Engineer: The target is UPF0260 protein D5R81_04100 from Gammaproteobacteria: MPFWESKSLAEMSTEEWESLCDGCGKCCLNKLIDDDTEKLYYTNSACKLLNLKQCSCKKYKNRLSIIPECTVIKIQDLPELDWLPESCAYKRLYLGQKLPSWHPLITGSKSEMHKKGMSVRGKAVCKTKIDDIENHIVSWPLEFIE

The starting design is an 82-residue minibinder: SLERQRELLIRRLRRIGTPRARELVRLLRRAERDPRLRRLFERSVEEVHRAYHLSKRFLFAGPQKLQADLAERFLAAVKAAQ

The two are predicted to dock like this:
């Protein structure tokens, strides 16, 4: 059995834990909450460090030096990370669900994820090119195809 | 509200846990009872709303750039006031 089916999240090595990330880039999108309704909205505005073609962090090793508030998903944080998209492997495994069939650990590459529209590639814009973030609210990050 | 924005930022910074993040949490908690710190935080929130043309009905959520900009502005404002 592959490690994500045979191990609990707490039993995973650091390398196994990090390999669960599909590289979709959705967690690098700016998010808003409507103060009146408490509804969460995603924007297509991405972190400046995100490579929009590869959906990878340009300076992953040093990202916290540049953006100290950058996302680091730890197992103890998962109960409070309900903003994670339904496609996120960390959320799915925490909820006892299977990895999506397009997940890079299953298919060997990000290709199927991109084809199914499950990443930010081609859909996100760099924050430095945005001066009116409210006009960049989008719904596609919440869409999920197994 | 300003108080909810402060709480969201504290929650995020507590998960990060670096020395810088811990300093920011201490300052944000003091802002609850210190009117000068509270006004500095309020101004920082207003600056981010203005920079992104974001209506006041929205809070900055999640662990991304808007919260990082807010944290950076608040810390800079506190240091400038010392």
């Amino acid at each position: 059995m592959p490690f994500w089916e045979s191990k609990s999240l707490a039993e995973m090595s650091t390398e196994e834990w990090e390999s669960l990330c599909d590289g979709c880039g959705k967690c690098c999108l700016n998010k808003l909450i409507d103060d009146d309704t408490e509804k969460l909205y995603y924007t297509n505005s991405a972190c400046k460090l995100l490579n929009l073609k590869q959906c990878s962090c340009k300076k992953y090793k040093n990202r916290l030096s540049i953006i100290p508030e950058c996302t680091v998903i730890k197992i103890q944080d998962l109960p409070e990370l309900d903003w994670l998209p339904e496609s996120c492997a960390y959320k799915r495994l925490y909820l006892g669900q299977k990895l999506p069939s397009w997940h890079p650990l299953i298919t060997g590459s990000k290709s199927e994820m991109h084809k199914k529209g499950m990443s930010v590639r081609g859909k996100a814009v760099c924050k430095t090119k945005i001066d009116d973030i409210e006009n960049h609210i989008v719904s596609w990050p919440l869409e999920f195809i197994e | 509200s300003l108080e909810r924005q402060r709480e969201l930022l504290i929650r995020r910074l507590r998960r990060i846990g670096t020395p810088r993040a811990r300093e920011l949490v201490r300052l944000l908690r003091r802002a609850e009872r210190d009117p000068r710190l509270r006004r500095l935080f309020e101004r920082s929130v207003e600056e981010v709303h203005r920079a992104y043309h974001l209506s006041k009905r929205f809070l900055f959520a999640g662990p991304q750039k808007l919260q990082a900009d807010l944290a950076e502005r608040f810390l800079a404002a506190v240091k400038a006031a010392q």

How does it sit?

Analyst: Every structure and outcome here is computed, not measured. The binder's stretch from Arg57 to Ala61 pairs backbones with target Lys31, Ile33 and Asp35. Binder Tyr52, Leu54 and Phe58 cover a hydrophobic patch formed by target Leu32, Tyr41, Ile133 and Ile137, while the first helix faces an acidic surface including target Glu69, Asp77 and Glu80.

Engineer: Will glycine in place of His53 let the binder engage more strongly?

Analyst: Yes, more strongly, by prediction. Histidine's packing and hydrogen bond with target Asp131 largely disappear, but binder Tyr52 gains a backbone hydrogen bond with target Asp132. Glycine's flexibility may let the loop settle. This variant becomes the parent sequence.

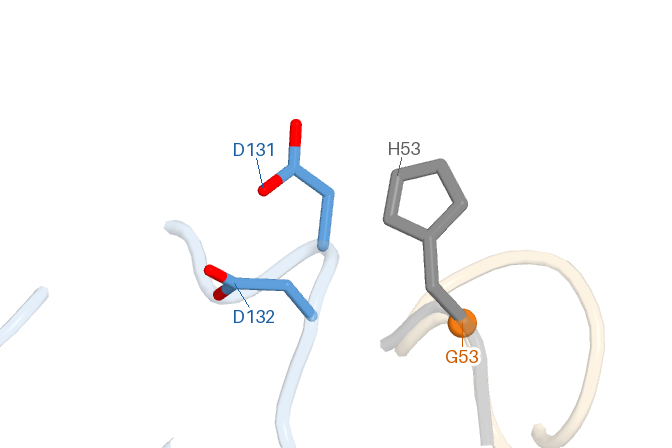
Glycine in place of His53 near target Asp131 and Asp132, with the old side chain gray, the new orange and target residues blue. Only one of the repeated predictions is pictured each time, with dashes for its possible hydrogen bonds; the text counts only contacts that most of the models share.

Engineer: True or false: glutamate in place of Arg57, with valine in place of Leu59, loosens binding.

Analyst: True; predicted binding is far weaker. Arginine forms a salt bridge with target Asp34 and leucine rests against target Asp35, whereas the variant cannot be placed reliably. Charge repulsion is plausible, but neither mutation is isolated.

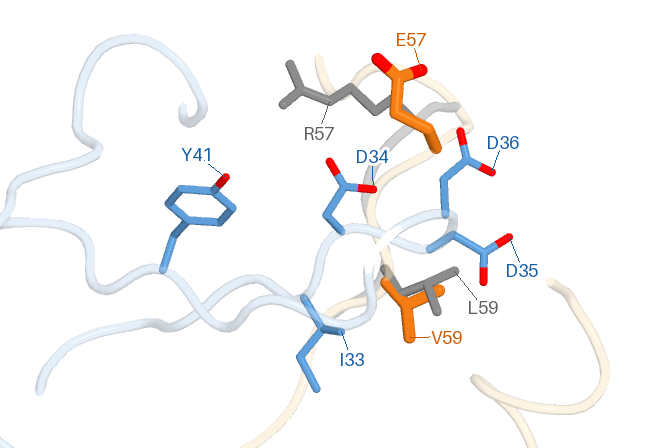
Glutamate in place of Arg57 and valine in place of Leu59, near target Ile33, Asp34 and Asp35.

Engineer: Is lysine in place of Leu54 enhancing, neutral or detrimental?

Analyst: Strongly detrimental to predicted affinity. Leucine nestles against target Leu32, Ile133 and Glu134; with lysine, no dependable arrangement emerges. Burying a charge there is probably costly.

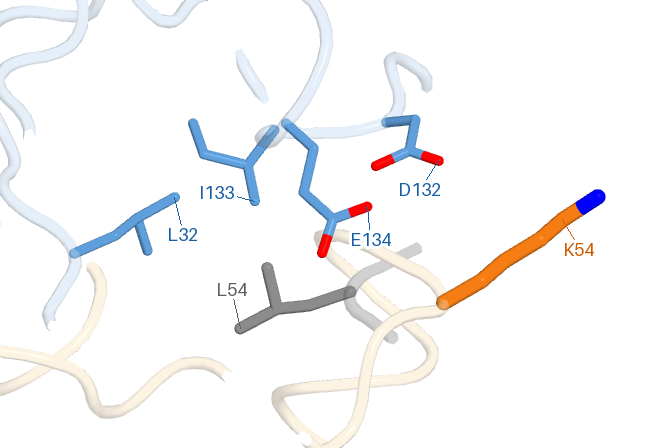
Lysine in place of Leu54, near target Leu32, Ile133 and Glu134.

Engineer: How does leucine in place of Arg12 change affinity?

Analyst: It is predicted to raise it greatly. Hydrogen bonds to the backbone of target Glu69 and Cys70 give way to packing against that glutamate, and binder Ile16 gains contact with target Pro68. Nonpolar packing seemingly outweighs the losses, which include binder Arg20's salt bridge. This becomes the parent sequence.

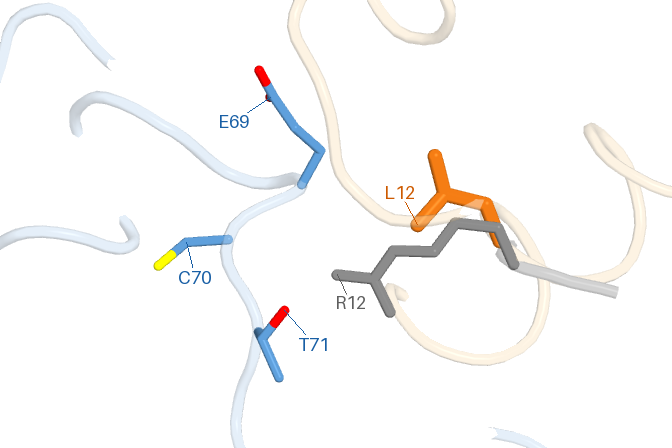
Leucine in place of Arg12, near target Glu69 and Cys70.

Engineer: Does histidine in place of Arg15 help or hurt?

Analyst: It hurts predicted binding. Histidine keeps contact with target Leu81 and adds hydrogen bonds to target Asp77 and Glu80. However, binder Leu12 and Ile16 lose packing against target Glu69 and Pro68, which may matter more.

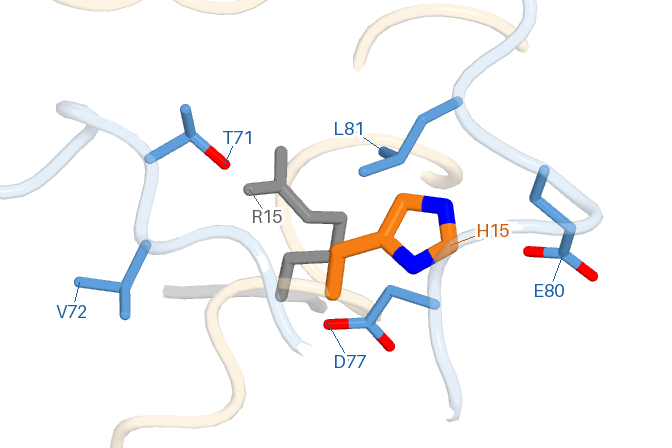
Histidine in place of Arg15, near target Asp77, Glu80 and Leu81.

Engineer: Will isoleucine in place of Leu54 strengthen binding?

Analyst: No, modelled binding is weaker. The side chain still meets target Ile133 but loses target Leu32. Isoleucine branches nearer the backbone, so shape appears to matter alongside hydrophobicity.

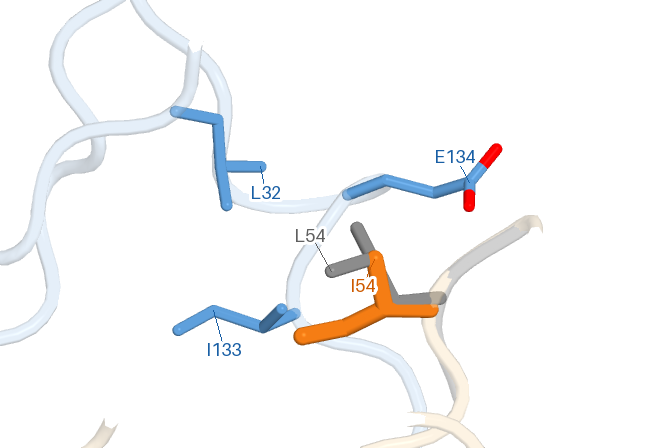
Isoleucine in place of Leu54, near target Leu32 and Ile133.

Engineer: True or false: histidine in place of Gly53 loosens binding.

Analyst: True, by a large predicted margin. Histidine again lies against target Asp131, but binder Tyr52 loses its backbone bond with target Asp132. The reversal supports the idea that a side chain here hinders backbone pairing.

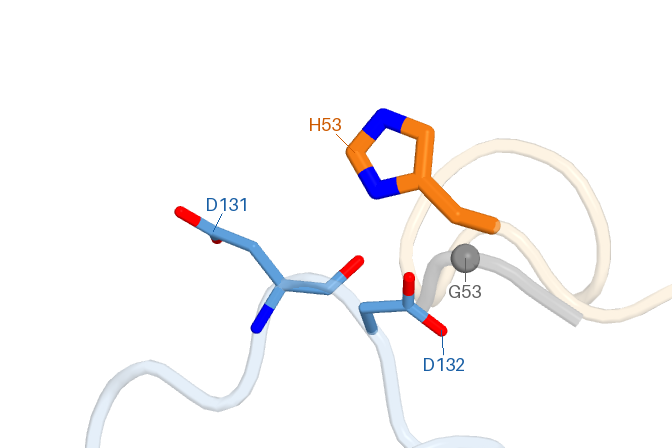
Histidine in place of Gly53, near target Asp131 and Asp132.

Engineer: How would you classify arginine in place of Leu54 with aspartate in place of Phe60?

Analyst: Strongly detrimental to computed affinity, with no trustworthy placement. Leucine covers target Leu32 and Ile133, while phenylalanine only grazes target Lys31. The lysine variant suggests that charge at binder position 54 could suffice, though aspartate may contribute.

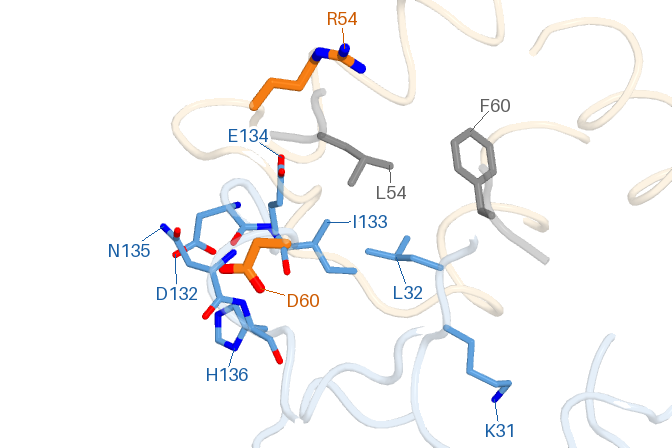
Arginine in place of Leu54 and aspartate in place of Phe60, overlaid on the parent's pose near target Lys31, Leu32 and Ile133.

Engineer: How do tyrosine in place of Phe58 and tyrosine in place of Lys65 together change affinity?

Analyst: They are expected to lower it. Binder Tyr58 keeps phenylalanine's partners, while Tyr65 trades a backbone hydrogen bond to target Asn30 for packing against it and target Cys47. These contacts leave the cause unclear.

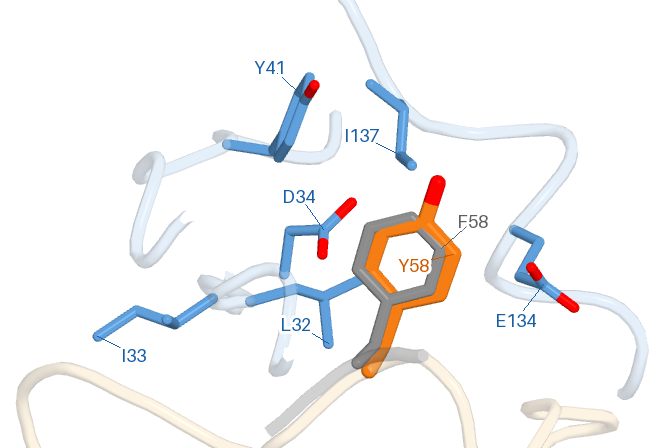
Tyrosine in place of Phe58, near target Leu32, Tyr41 and Ile137.

Engineer: Does aspartate in place of Ser55 help or hurt?

Analyst: It hurts, by prediction. The backbone hydrogen bond to target Glu134 survives, but binder Tyr52 loses packing against target Ile133. An acid beside that glutamate may unsettle the loop.

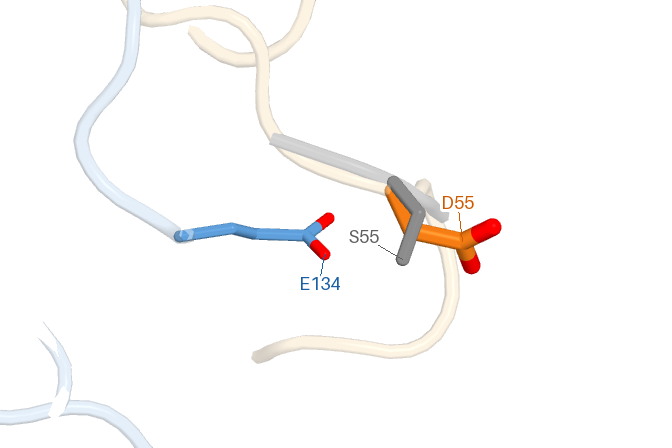
Aspartate in place of Ser55, near target Glu134.

Engineer: Will histidine in place of Gln64 make the binder hold more strongly?

Analyst: No, about as strongly in the model. It keeps contact with target Asn30 but loses target Lys31. A new hydrogen bond from binder Ser55 to target Glu134 may compensate. The parent sequence stays.

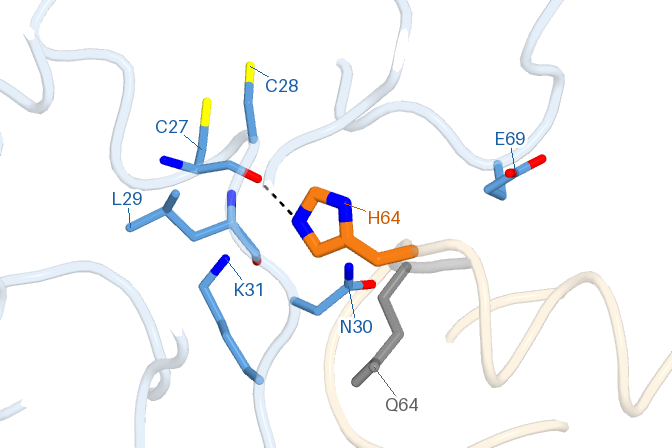
Histidine in place of Gln64, near target Asn30 and Lys31.

Engineer: True or false: serine in place of both Thr18 and Gln64 loosens binding.

Analyst: False; predicted binding is tighter. Binder position 18 has no lasting contact either way, and Ser64 keeps target Asn30 while losing target Lys31. Elsewhere, binder Arg4, Leu8 and Ser55 gain interactions with target Glu38, Ile33 and Glu134, respectively. Neither mutation can take sole credit, and both enter the parent sequence.

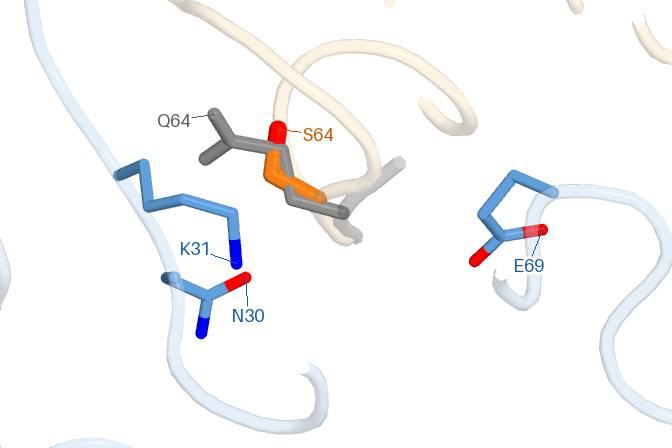
Serine in place of Gln64, near target Asn30 and Lys31.

Engineer: Is leucine in place of Pro63 enhancing, neutral or detrimental?

Analyst: Detrimental to modelled affinity. Proline sits against target Trp83, its backbone bonding to target Lys31; leucine instead meets target Glu69 and Cys70. The rigid ring may hold this loop in a suitable shape.

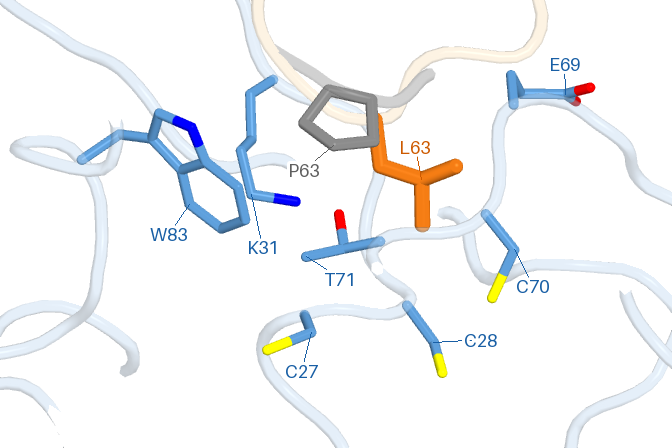
Leucine in place of Pro63, near target Lys31, Glu69, Cys70 and Trp83.

Engineer: How does leucine in place of Ala51 change affinity?

Analyst: It leaves predicted affinity about unchanged. Either residue only brushes target Ile130 and Asp131, so extra bulk apparently finds little to grip. Alanine stays.

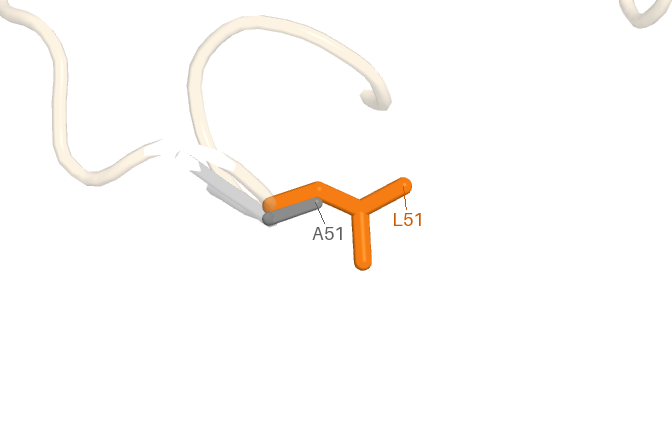
Leucine in place of Ala51, with no target residue close enough to draw.

Engineer: Does glutamate in place of Ile16, with arginine in place of Gly53, help or hurt?

Analyst: It hurts predicted binding badly. Binder position 16 loses its packing against target Pro68 and Glu69, and the loop loses backbone bonds with target Asp131 and Asp132. Either loss could contribute.

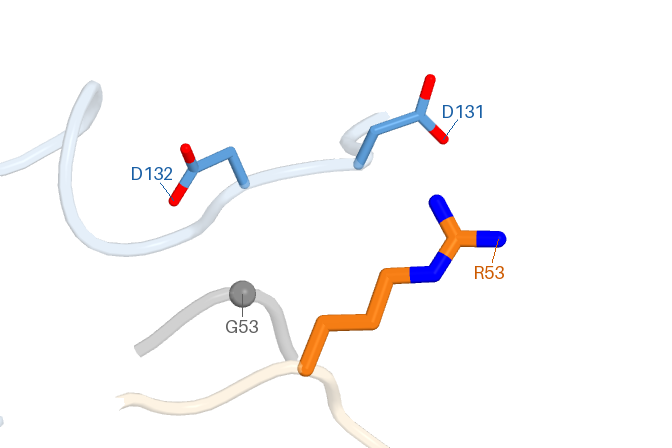
Arginine in place of Gly53, near target Asp131 and Asp132.

Engineer: Will tryptophan in place of Tyr52, with methionine in place of Pro63, strengthen binding?

Analyst: No, computed binding is far weaker, and the binder sits differently. Tryptophan keeps none of tyrosine's hold on target Ile130, Asp132 and Ile133, while methionine leaves target Lys31 and Trp83 and merely skims Ile33. Their effects cannot be separated.

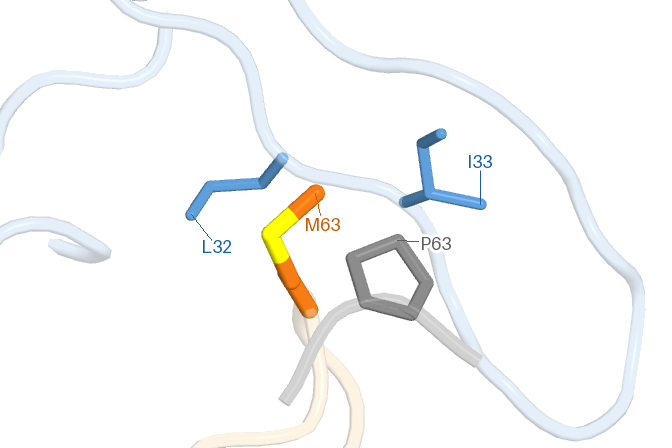
Methionine in place of Pro63 near target Leu32 and Ile33, with the parent overlaid on the variant's pose.

Engineer: True or false: methionine in place of Tyr52, with leucine in place of Pro63, loosens binding.

Analyst: True; it is predicted to be much looser. Methionine keeps target Ile133 but loses Ile130 and Asp132, and leucine again misses target Trp83. The drop exceeds that for leucine alone, suggesting the tyrosine matters too.

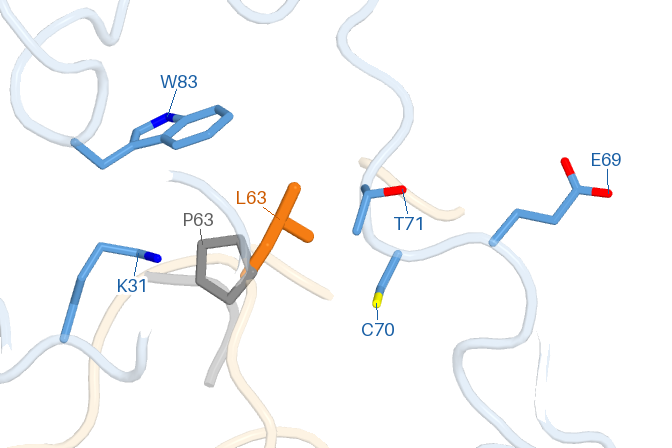
Leucine in place of Pro63, near target Lys31, Cys70 and Trp83.

Engineer: How would you classify isoleucine in place of Leu59 with glutamate in place of Ala61?

Analyst: Neutral for predicted affinity. Both backbone bonds, to target Ile33 and Lys31, persist. Glutamate gains target Trp83 but loses Leu32 and nears the like charge of target Asp82, so gains and costs may cancel. Neither mutation is kept.

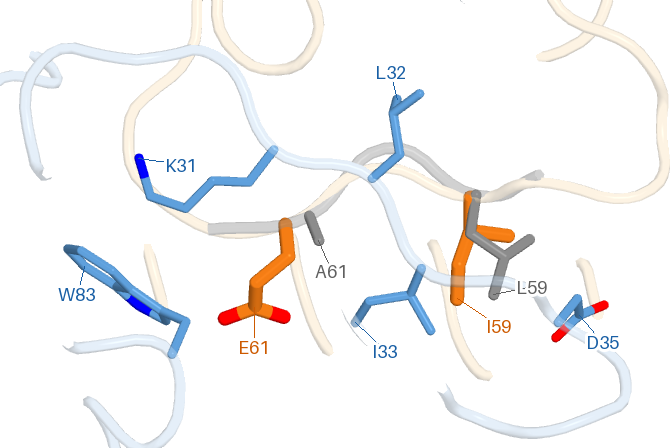
Isoleucine in place of Leu59 and glutamate in place of Ala61, near target Lys31, Ile33 and Trp83.

Engineer: How does tyrosine in place of Leu59 change affinity?

Analyst: It is expected to lower it. Tyrosine preserves the backbone pairing and adds a hydrogen bond to target Glu38, but binder Arg4 loses its salt bridge there and binder Leu8 loses target Ile33. The ring may crowd the first helix.

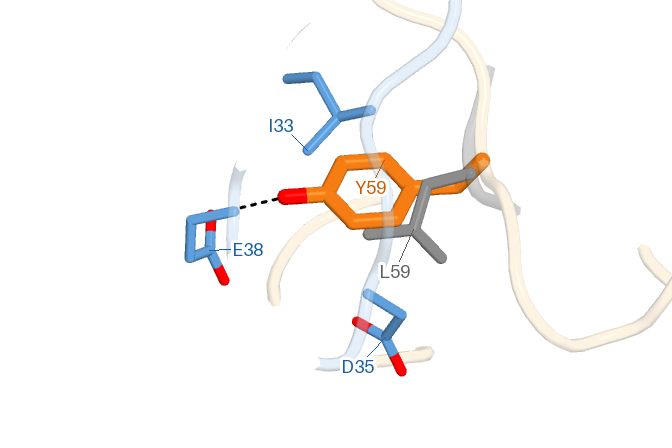
Tyrosine in place of Leu59, near target Ile33, Asp35 and Glu38.

Engineer: Which design ranks best overall?

Analyst: The one with leucine in place of Arg12, glycine in place of His53, and serine in place of both Thr18 and Gln64: SLERQRELLIRLLRRIGSPRARELVRLLRRAERDPRLRRLFERSVEEVHRAYGLSKRFLFAGPSKLQADLAERFLAAVKAAQ

Its predicted binding is far better than the starting design's, and its interface is confidently modelled.

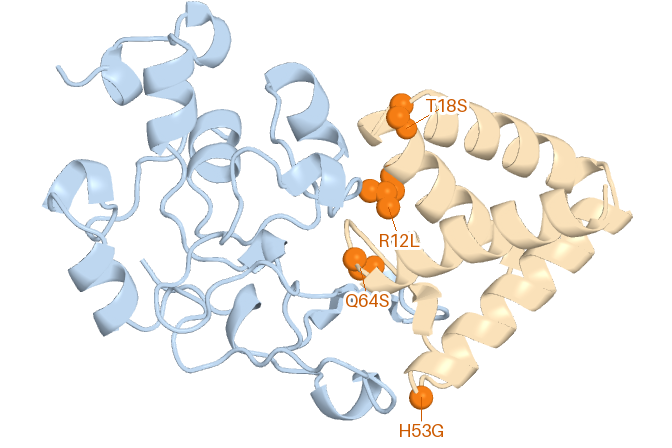
The final complex, with the target pale blue, the binder pale orange and side chains that differ from the start as orange spheres.

Engineer: What does this target want from a binder?

Analyst: The predictions favor backbone pairing supported by well-fitted nonpolar side chains. On the binder, that means Tyr52 and a flexible Gly53 along target residues 130 to 133, Leu54 and Phe58 over target Leu32, and Pro63 against target Trp83. They also favor binder Leu12 and Ile16 at target Pro68 and Glu69, Arg15 near target Asp77, probably Arg57 at target Asp34, and the two serine mutations as a pair.

They disfavor positive charge or early branching at binder position 54, bulk at 53, an acid at 55 and a large ring at 59. An added hydrogen bond appears to be a poor trade when it costs neighboring residues their packing.